The starting design is a helical minibinder of 92 residues that lays its second and third helices against a chorismate mutase domain-containing protein from Synechococcales. All structures and binding effects described here come from computation rather than measurement.

Target sequence: MNDGPADSLLGSLCREMGKLLSRRRQIATQLTRCRDAGLIRRLQGELQRMAVRQAEVHAVGLALRRAPGLDPFSVAFLVELSRRHSLA

Starting design: SKILKKTAKKFLKKVKKIVKKYKGDPKKIKKKIIKLAKKLIDVFEDLAKELEDEIDDPDELGKAAEELFEEYLEVAQGFFKSADEIIEEASQ

Backbone model:
Amino acid sequence: MNDGPADSLLGSLCREMGKLLSRRRQIATQLTRCRDAGLIRRLQGELQRMAVRQAEVHAVGLALRRAPGLDPFSVAFLVELSRRHSLA
Amino acid sequence: SKILKKTAKKFLKKVKKIVKKYKGDPKKIKKKIIKLAKKLIDVFEDLAKELEDEIDDPDELGKAAEELFEEYLEVAQGFFKSADEIIEEASQ
Repeated sequence: MNDGPADSLLGSLCREMGKLLSRRRQIATQLTRCRDAGLIRRLQGELQRMAVRQAEVHAVGLALRRAPGLDPFSVAFLVELSRRHSLA
Repeated sequence: SKILKKTAKKFLKKVKKIVKKYKGDPKKIKKKIIKLAKKLIDVFEDLAKELEDEIDDPDELGKAAEELFEEYLEVAQGFFKSADEIIEEASQ
């Protein structure tokens, strides 16, 4: 019942979310200490691109809830993980 | 990382209790287990916040957070596999 390509995608998206969350924490720390306007602008731009990517991952997670043969716990995990820490 | 593994083992004991308590109601069993999966994310976020409090260097923090998440993902995947096995055994 488990779909190999869908399982690989699910695991890959979870790992991508981990990298996004870790980088966001790193950027948040850098922004509290940075006074260089150019670096601040670049870091904020990175946050915006990451927010777009996170929204894409969340949309894929929601779509995966409808896919047959996937572990519902793993899909729910991805959906919740990608919902958290959204930029406004 | 001992905290993540310990928490997952504790949640698996809860999965066994949930499956017994709500035998015959697979939708409620799934909802309760998904709630535990969400709590596992809460534990990860608490540990990641502790790293943020302990590590001042952003590069060191980023590296440590990635390592914590990889360990967390392995633990979470093991939890989901074990939970599936518990449910399947109970339905036979």

The middle of the interface is hydrophobic. Binder Ile33, Ile34, Phe80 and Ile87 gather around target Phe73, while binder Ile41, Tyr72, Ala76 and Phe80 meet target Phe77. Beside them, binder Phe69 rests on target Cys14, Gly18 and Leu81. Charged pairs lie further out: binder Asp42 and Glu45 with target Arg84, binder Glu52 with target Arg25, and binder Asp56 with target Arg33. Each round makes its replacements in the baseline, the best binder design up to that point.

Round 1 makes the replacement E85K on helix 3, where binder Glu85 has no lasting contact with the target. Bearing E85K, the binder is predicted to bind with essentially unchanged strength. The lysine also stays clear of the target, which probably explains why reversing the charge matters so little. The baseline stands.

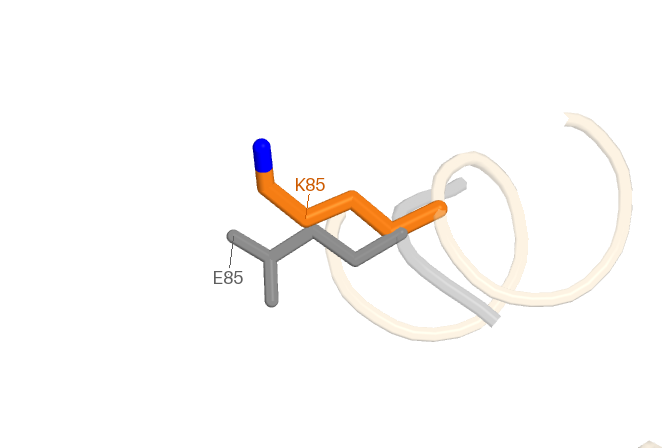
E85K with no target residue near enough to draw; close-ups show old side chains in gray, new ones in orange and target residues in blue. These views use one predicted model apiece and draw its polar contacts as dashes; the discussion ignores those that don't recur across predictions.

Round 2 tries D42Q/K49W on helix 2. Binder Asp42 forms a salt bridge with target Arg84, and binder Lys49 grazes target Arg25. The pair is predicted to make a far looser binder than the baseline and is dropped. The variant cannot be placed reliably on the target, so its contacts are unknown. Either the missing charge or the bulky tryptophan could be responsible.

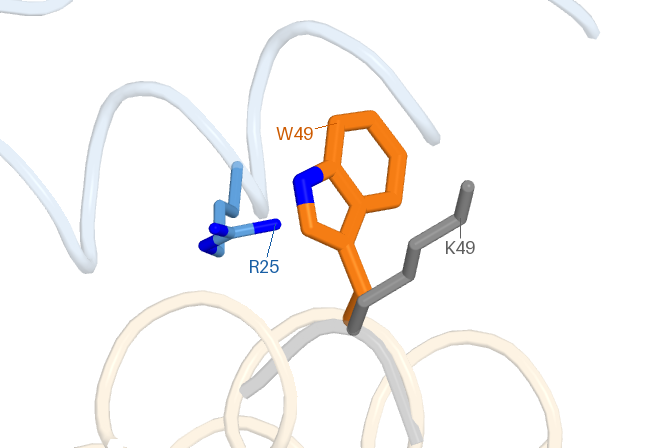
K49W beside target Arg25, with the variant laid onto the baseline's pose.

Round 3 tests I41F. Binder Ile41 nestles among target Phe77, Glu80, Leu81 and Arg84. In the prediction, I41F severely impairs binding, so isoleucine stays. No dependable bound arrangement emerges. Both side chains are hydrophobic, so the likely problem is shape: a large, rigid ring may not fit the space that isoleucine fills.

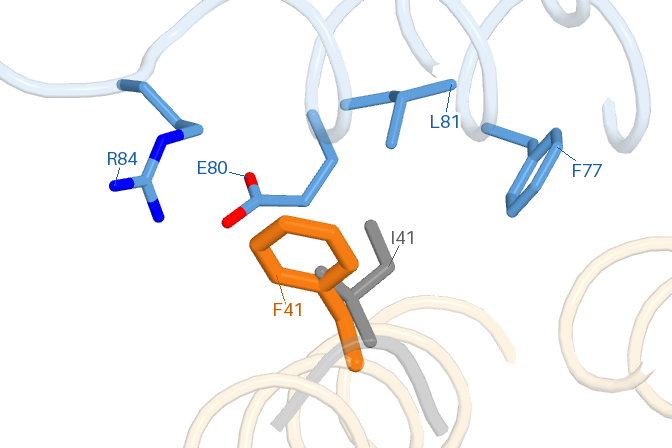
I41F among target Phe77, Glu80, Leu81 and Arg84.

Round 4 applies K49D to the binder lysine that only brushes target Arg25. With this replacement, the binder is predicted to bind far more strongly, and the variant becomes the baseline. Asp49 forms a salt bridge with that arginine, while binder Leu73 loses its contact with target Arg15. The gain plausibly comes from turning a repulsion between two positive side chains into an attraction.

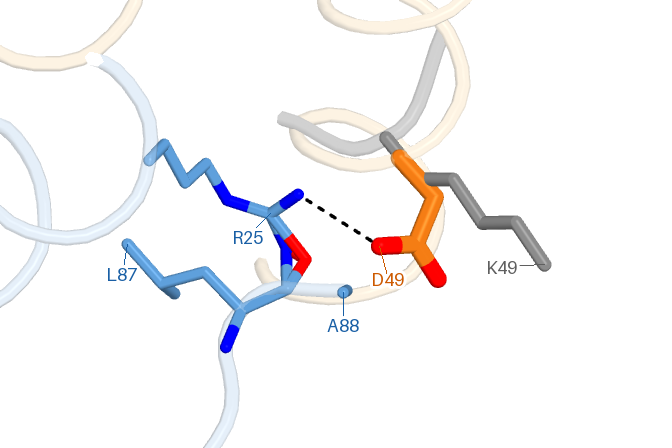
K49D with target Arg25, Leu87 and Ala88.

Round 5 combines D49K/D84Q. Binder Asp49 pairs with target Arg25, and binder Asp84 lies against target Phe73, near the likewise negative target Asp71. The computed result is a looser binder, and neither replacement is kept. Lys49 makes no stable contact, and Gln84 only skims its two target neighbours. Given round 4, the lost salt bridge is the likely cause; the glutamine's own effect is unclear.

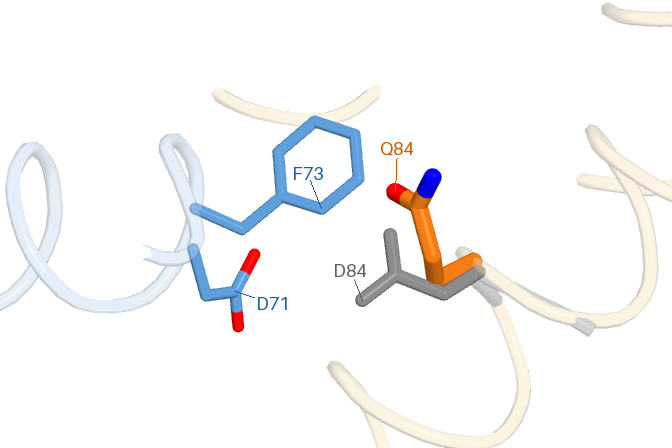
D84Q beside target Asp71 and Phe73.

Round 6 introduces F44Y/D84N. Binder Phe44 has no regular partner on the target, and binder Asp84 still sits by target Asp71 and Phe73. F44Y/D84N is expected to improve binding, and both replacements enter the baseline. Asn84 keeps the packing on target Phe73 and hydrogen-bonds to target Asp71, while Tyr44 lightly touches target Leu21. Binder Ala65 also gains a backbone hydrogen bond with target Ser22. An amide can donate a hydrogen bond to a carboxylate that aspartate would repel, which may help here, but the two replacements cannot be credited separately.

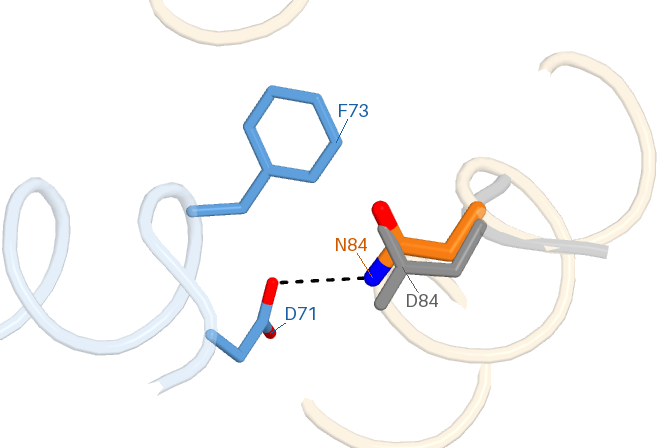
D84N beside target Asp71 and Phe73.

Round 7 makes A65N, at the binder alanine that both packs against target Ser22 and shares a backbone hydrogen bond with it. Bearing A65N, the binder has about the same predicted affinity, so alanine remains. Asn65 packs and hydrogen-bonds with the same serine, apparently an even trade.

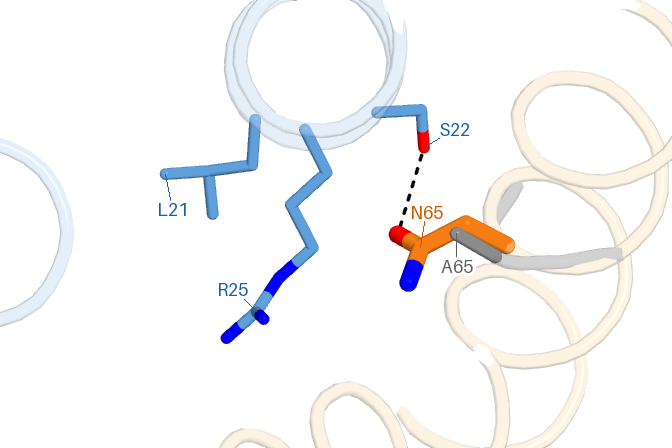
A65N with target Leu21, Ser22 and Arg25.

Round 8 changes the start of helix 3 with P58Q/D59A. Binder Pro58 rests on target Thr29 and Gln30, and binder Asp59 hydrogen-bonds to target Gln26. The modelled variant is a looser binder and is set aside. Gln58 hydrogen-bonds to target Gln26 and packs against it and Gln30, whereas Ala59 hardly reaches Gln26. The new bonds may not repay the loss of the aspartate's. Proline and aspartate also suit the first turn of a helix, so local structure could suffer.

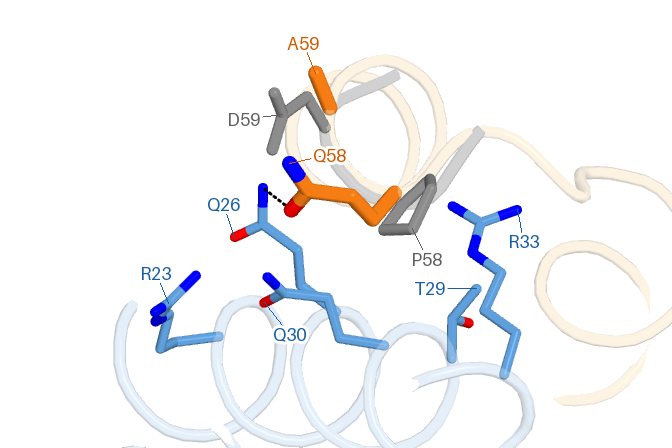
P58Q/D59A with target Arg23, Gln26, Thr29, Gln30 and Arg33.

Round 9 tries K38H/F80D. Binder Lys38 lies along target Glu80 and has a backbone hydrogen bond with target Arg84; binder Phe80 covers target Phe73, Ser74 and Phe77. The pair makes little predicted difference to binding and is not adopted. His38 keeps the lysine's contacts. Asp80 still touches target Phe73 and hydrogen-bonds to Ser74, but leaves Phe77 and brings a like charge near Asp71. Binder Pro58 gains a backbone hydrogen bond with target Gln26. The new bonds may compensate, though the contacts do not fully explain why so drastic a change is tolerated.

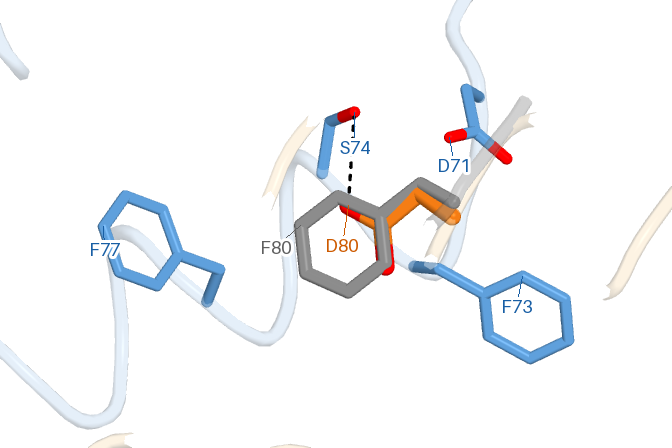
F80D with target Asp71, Phe73, Ser74 and Phe77.

Round 10 tests E70D, where binder Glu70 just reaches target Arg15. With E70D, the binder is expected to hold the target about as strongly as before, and the baseline stays. The shorter aspartate has no persistent contact, suggesting that the original touch contributes little.

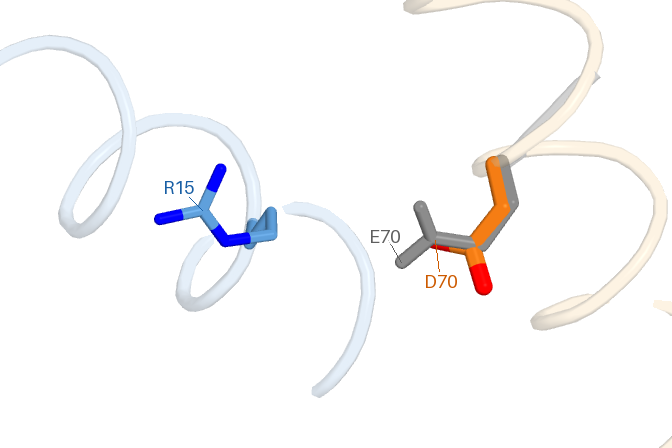
E70D near target Arg15.

Round 11 makes K30R on helix 2, where binder Lys30 leans on target Pro72 and Phe73. The modelled binder is neither tighter nor looser, so lysine is retained. Of those two target residues, Arg30 packs only against Phe73. Both side chains are long and positive, and probably serve similarly here.

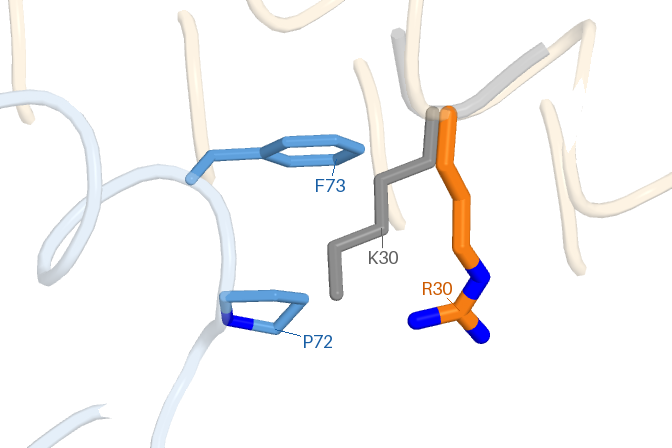
K30R with target Pro72 and Phe73.

Round 12 applies A48L to binder Ala48, which sits against target Arg25. A48L is predicted to make no real difference to binding and is not carried forward. Leu48 meets the same arginine, and binder Tyr44 settles more fully onto target Leu21. There seems to be room for a larger side chain but little reward for it.

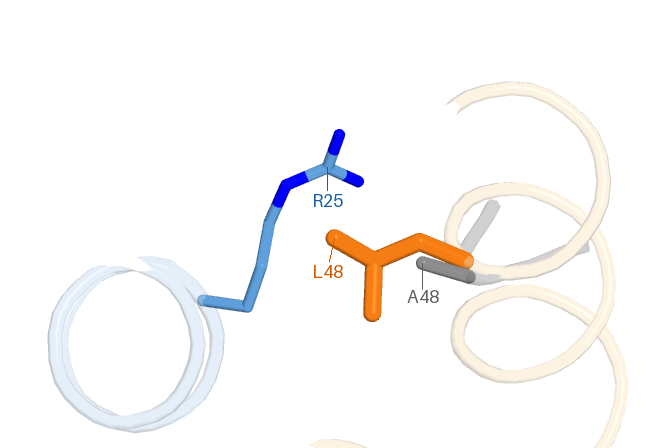
A48L beside target Arg25.

Round 13 tests Y44I, at the binder tyrosine in light contact with target Leu21. Bearing Y44I, the binder is predicted to bind less strongly, so tyrosine stays. Ile44 and binder Leu73 now both touch target Phe77, but binder Phe69 comes away from target Cys14. An aromatic ring at position 44 may support the surrounding packing in a way that the branched isoleucine cannot.

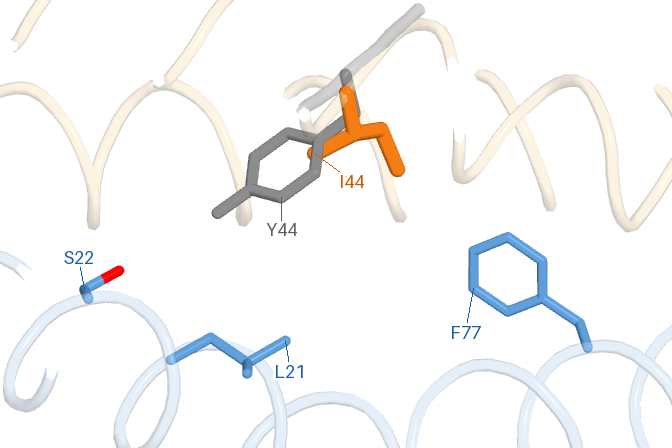
Y44I with target Leu21, Ser22 and Phe77.

Round 14 makes F80M, replacing the binder ring that covers target Phe73, Ser74 and Phe77. The computed binder is about as tight as the baseline, which stands. Met80 reaches the same target residues, so a flexible hydrophobic chain appears able to stand in for the ring.

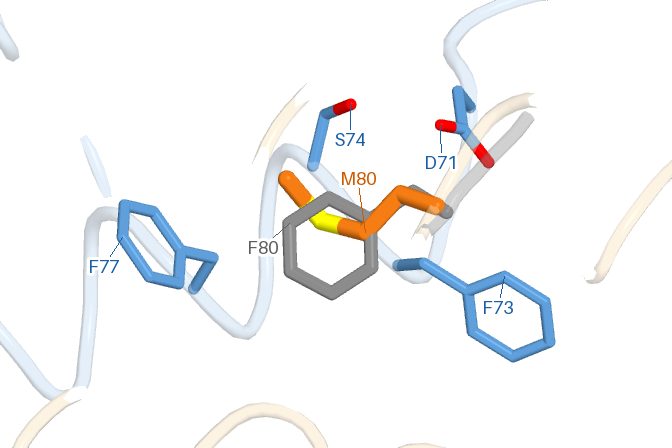
F80M with target Asp71, Phe73, Ser74 and Phe77.

Round 15 tries E45Q, where binder Glu45 forms a salt bridge with target Arg84. E45Q is expected to leave binding much as it is, and glutamate remains. Gln45 hydrogen-bonds to the same arginine. A neutral partner may suffice because binder Asp42 still supplies a negative charge nearby.

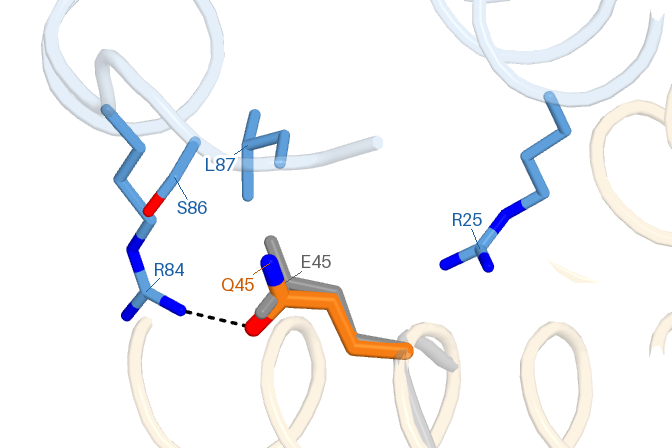
E45Q with target Arg25, Arg84, Ser86 and Leu87.

Round 16 combines D49T/E66M. Binder Asp49 bridges to target Arg25, and binder Glu66 has a backbone hydrogen bond with target Ser22. Carrying both, the binder has roughly unchanged predicted strength, and neither is kept. Thr49 hydrogen-bonds to target Arg25, which binder Glu52 now also packs against. Met66 retains the backbone bond and adds packing on target Gly18 and Lys19, while binder Ala65 loses its bond to target Ser22. Either a neutral hydrogen bond is enough at position 49, or the methionine offsets a loss there.

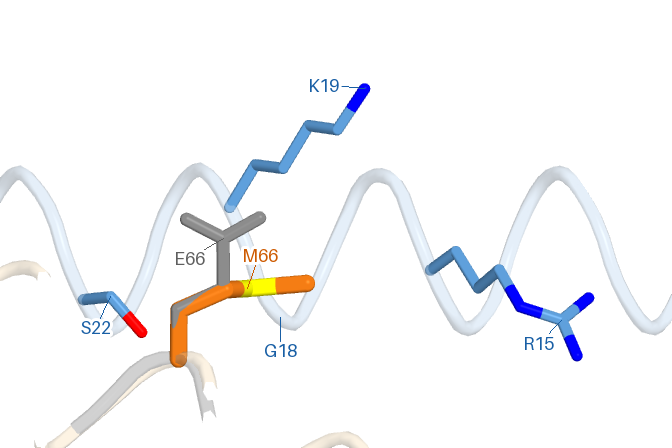
E66M with target Arg15, Gly18, Lys19 and Ser22.

Round 17 introduces G62I/N84L. Binder Gly62 scarcely meets target Ser22 and Gln26; binder Asn84 hydrogen-bonds to target Asp71 and touches Phe73. The prediction is a binder neither tighter nor looser, leaving the baseline in place. Ile62 packs against target Ser22, Arg23 and Gln26, and Leu84 against target Asp71 and Phe73. Among other shifts, binder Pro58 gains a backbone hydrogen bond and binder Ala65 loses one. Added packing may balance the loss of the asparagine's hydrogen bond.

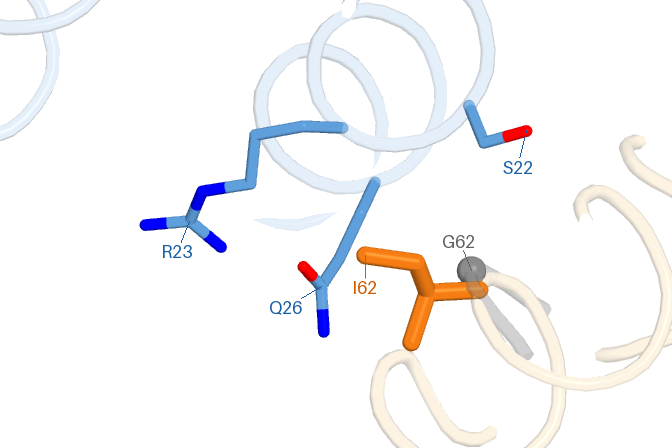
G62I with target Ser22, Arg23 and Gln26.

Round 18 tests I41Y/A83Y. Binder Ile41 fills the space among target Phe77, Glu80, Leu81 and Arg84, and binder Ala83 grazes target Phe73. The pair is predicted to impair binding greatly and is discarded. Tyr83 packs against target Phe73, but Tyr41 keeps only target Leu81. Binder Lys38 and Glu45 lose their bonds to target Arg84, and binder Phe80 leaves target Ser74. Together with round 3, this suggests that a ring at position 41 wedges the surfaces apart, although Tyr83 may contribute.

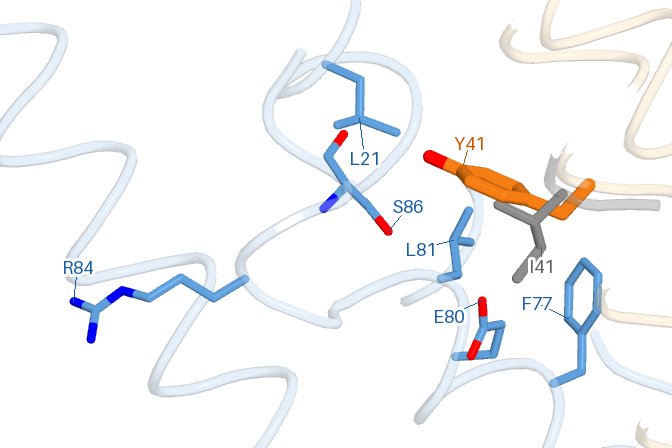
I41Y with target Leu21, Phe77, Glu80, Leu81, Arg84 and Ser86.

Round 19 makes A37I/Y72L. Binder Ala37 has no consistent target contact, and binder Tyr72 lies against target Phe77. Bearing A37I/Y72L, the binder is predicted to bind more strongly, and both join the baseline. Ile37 reaches target Phe73 and Phe77, while Leu72 keeps the contact with Phe77. Binder Glu45, Pro58 and Glu66 gain contacts with target Arg84, Gln26 and Ser22, respectively, and binder Lys30 and Leu73 lose theirs with target Pro72 and Cys14. Fuller burial of the two target rings is a plausible reason, but neither replacement is tested alone.

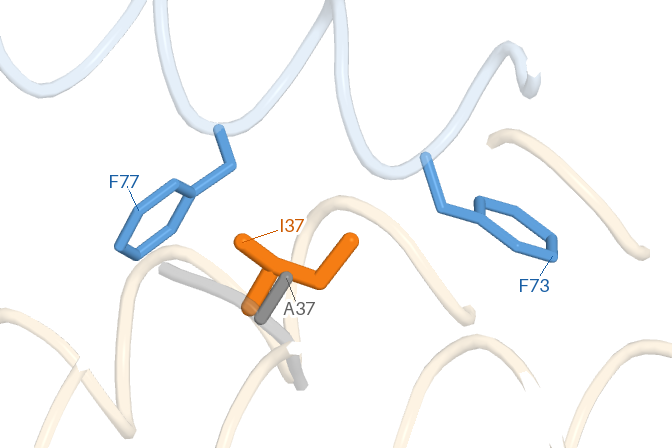
A37I with target Phe73 and Phe77.

The best design of the series carries A37I/F44Y/K49D/Y72L/D84N. It is predicted to bind far better than the starting design, and its interface is modelled with confidence.

Final design: SKILKKTAKKFLKKVKKIVKKYKGDPKKIKKKIIKLIKKLIDVYEDLADELEDEIDDPDELGKAAEELFEELLEVAQGFFKSANEIIEEASQ

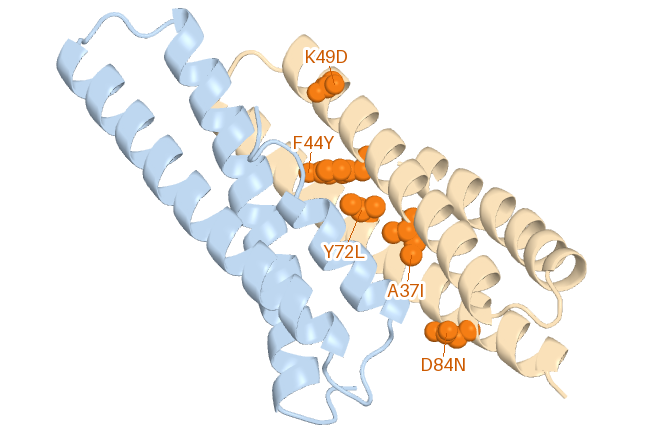
The whole final complex, with the target in pale blue, the binder in pale orange and the side chains that differ from the start as orange spheres.

Against this target, the predictions favor a close-fitting hydrophobic surface around target Phe73 and Phe77, supplied by binder Ile33, Ile34, Ile37, Ile41, Leu72, Ala76, Phe80 and Ile87, with Phe69 alongside. Binder position 41 does best with isoleucine among the residues tried, and position 44 prefers tyrosine to isoleucine despite little direct contact. Position 80 is more forgiving.

Around that core, they favor acidic or hydrogen-bonding partners for the target's arginines: binder Asp49 and Glu52 for target Arg25, and binder Asp42 with either glutamate or glutamine at 45 for target Arg84. Binder Pro58 and Asp59 are best kept together by target Gln26, and a neutral residue such as asparagine suits binder position 84, next to target Asp71. The predictions argue against an aromatic ring at binder position 41, lysine at 49, and the D42Q/K49W combination. Extra contact alone, as with the larger side chains tried at 48, 62 and 66, is no guarantee of a predicted gain.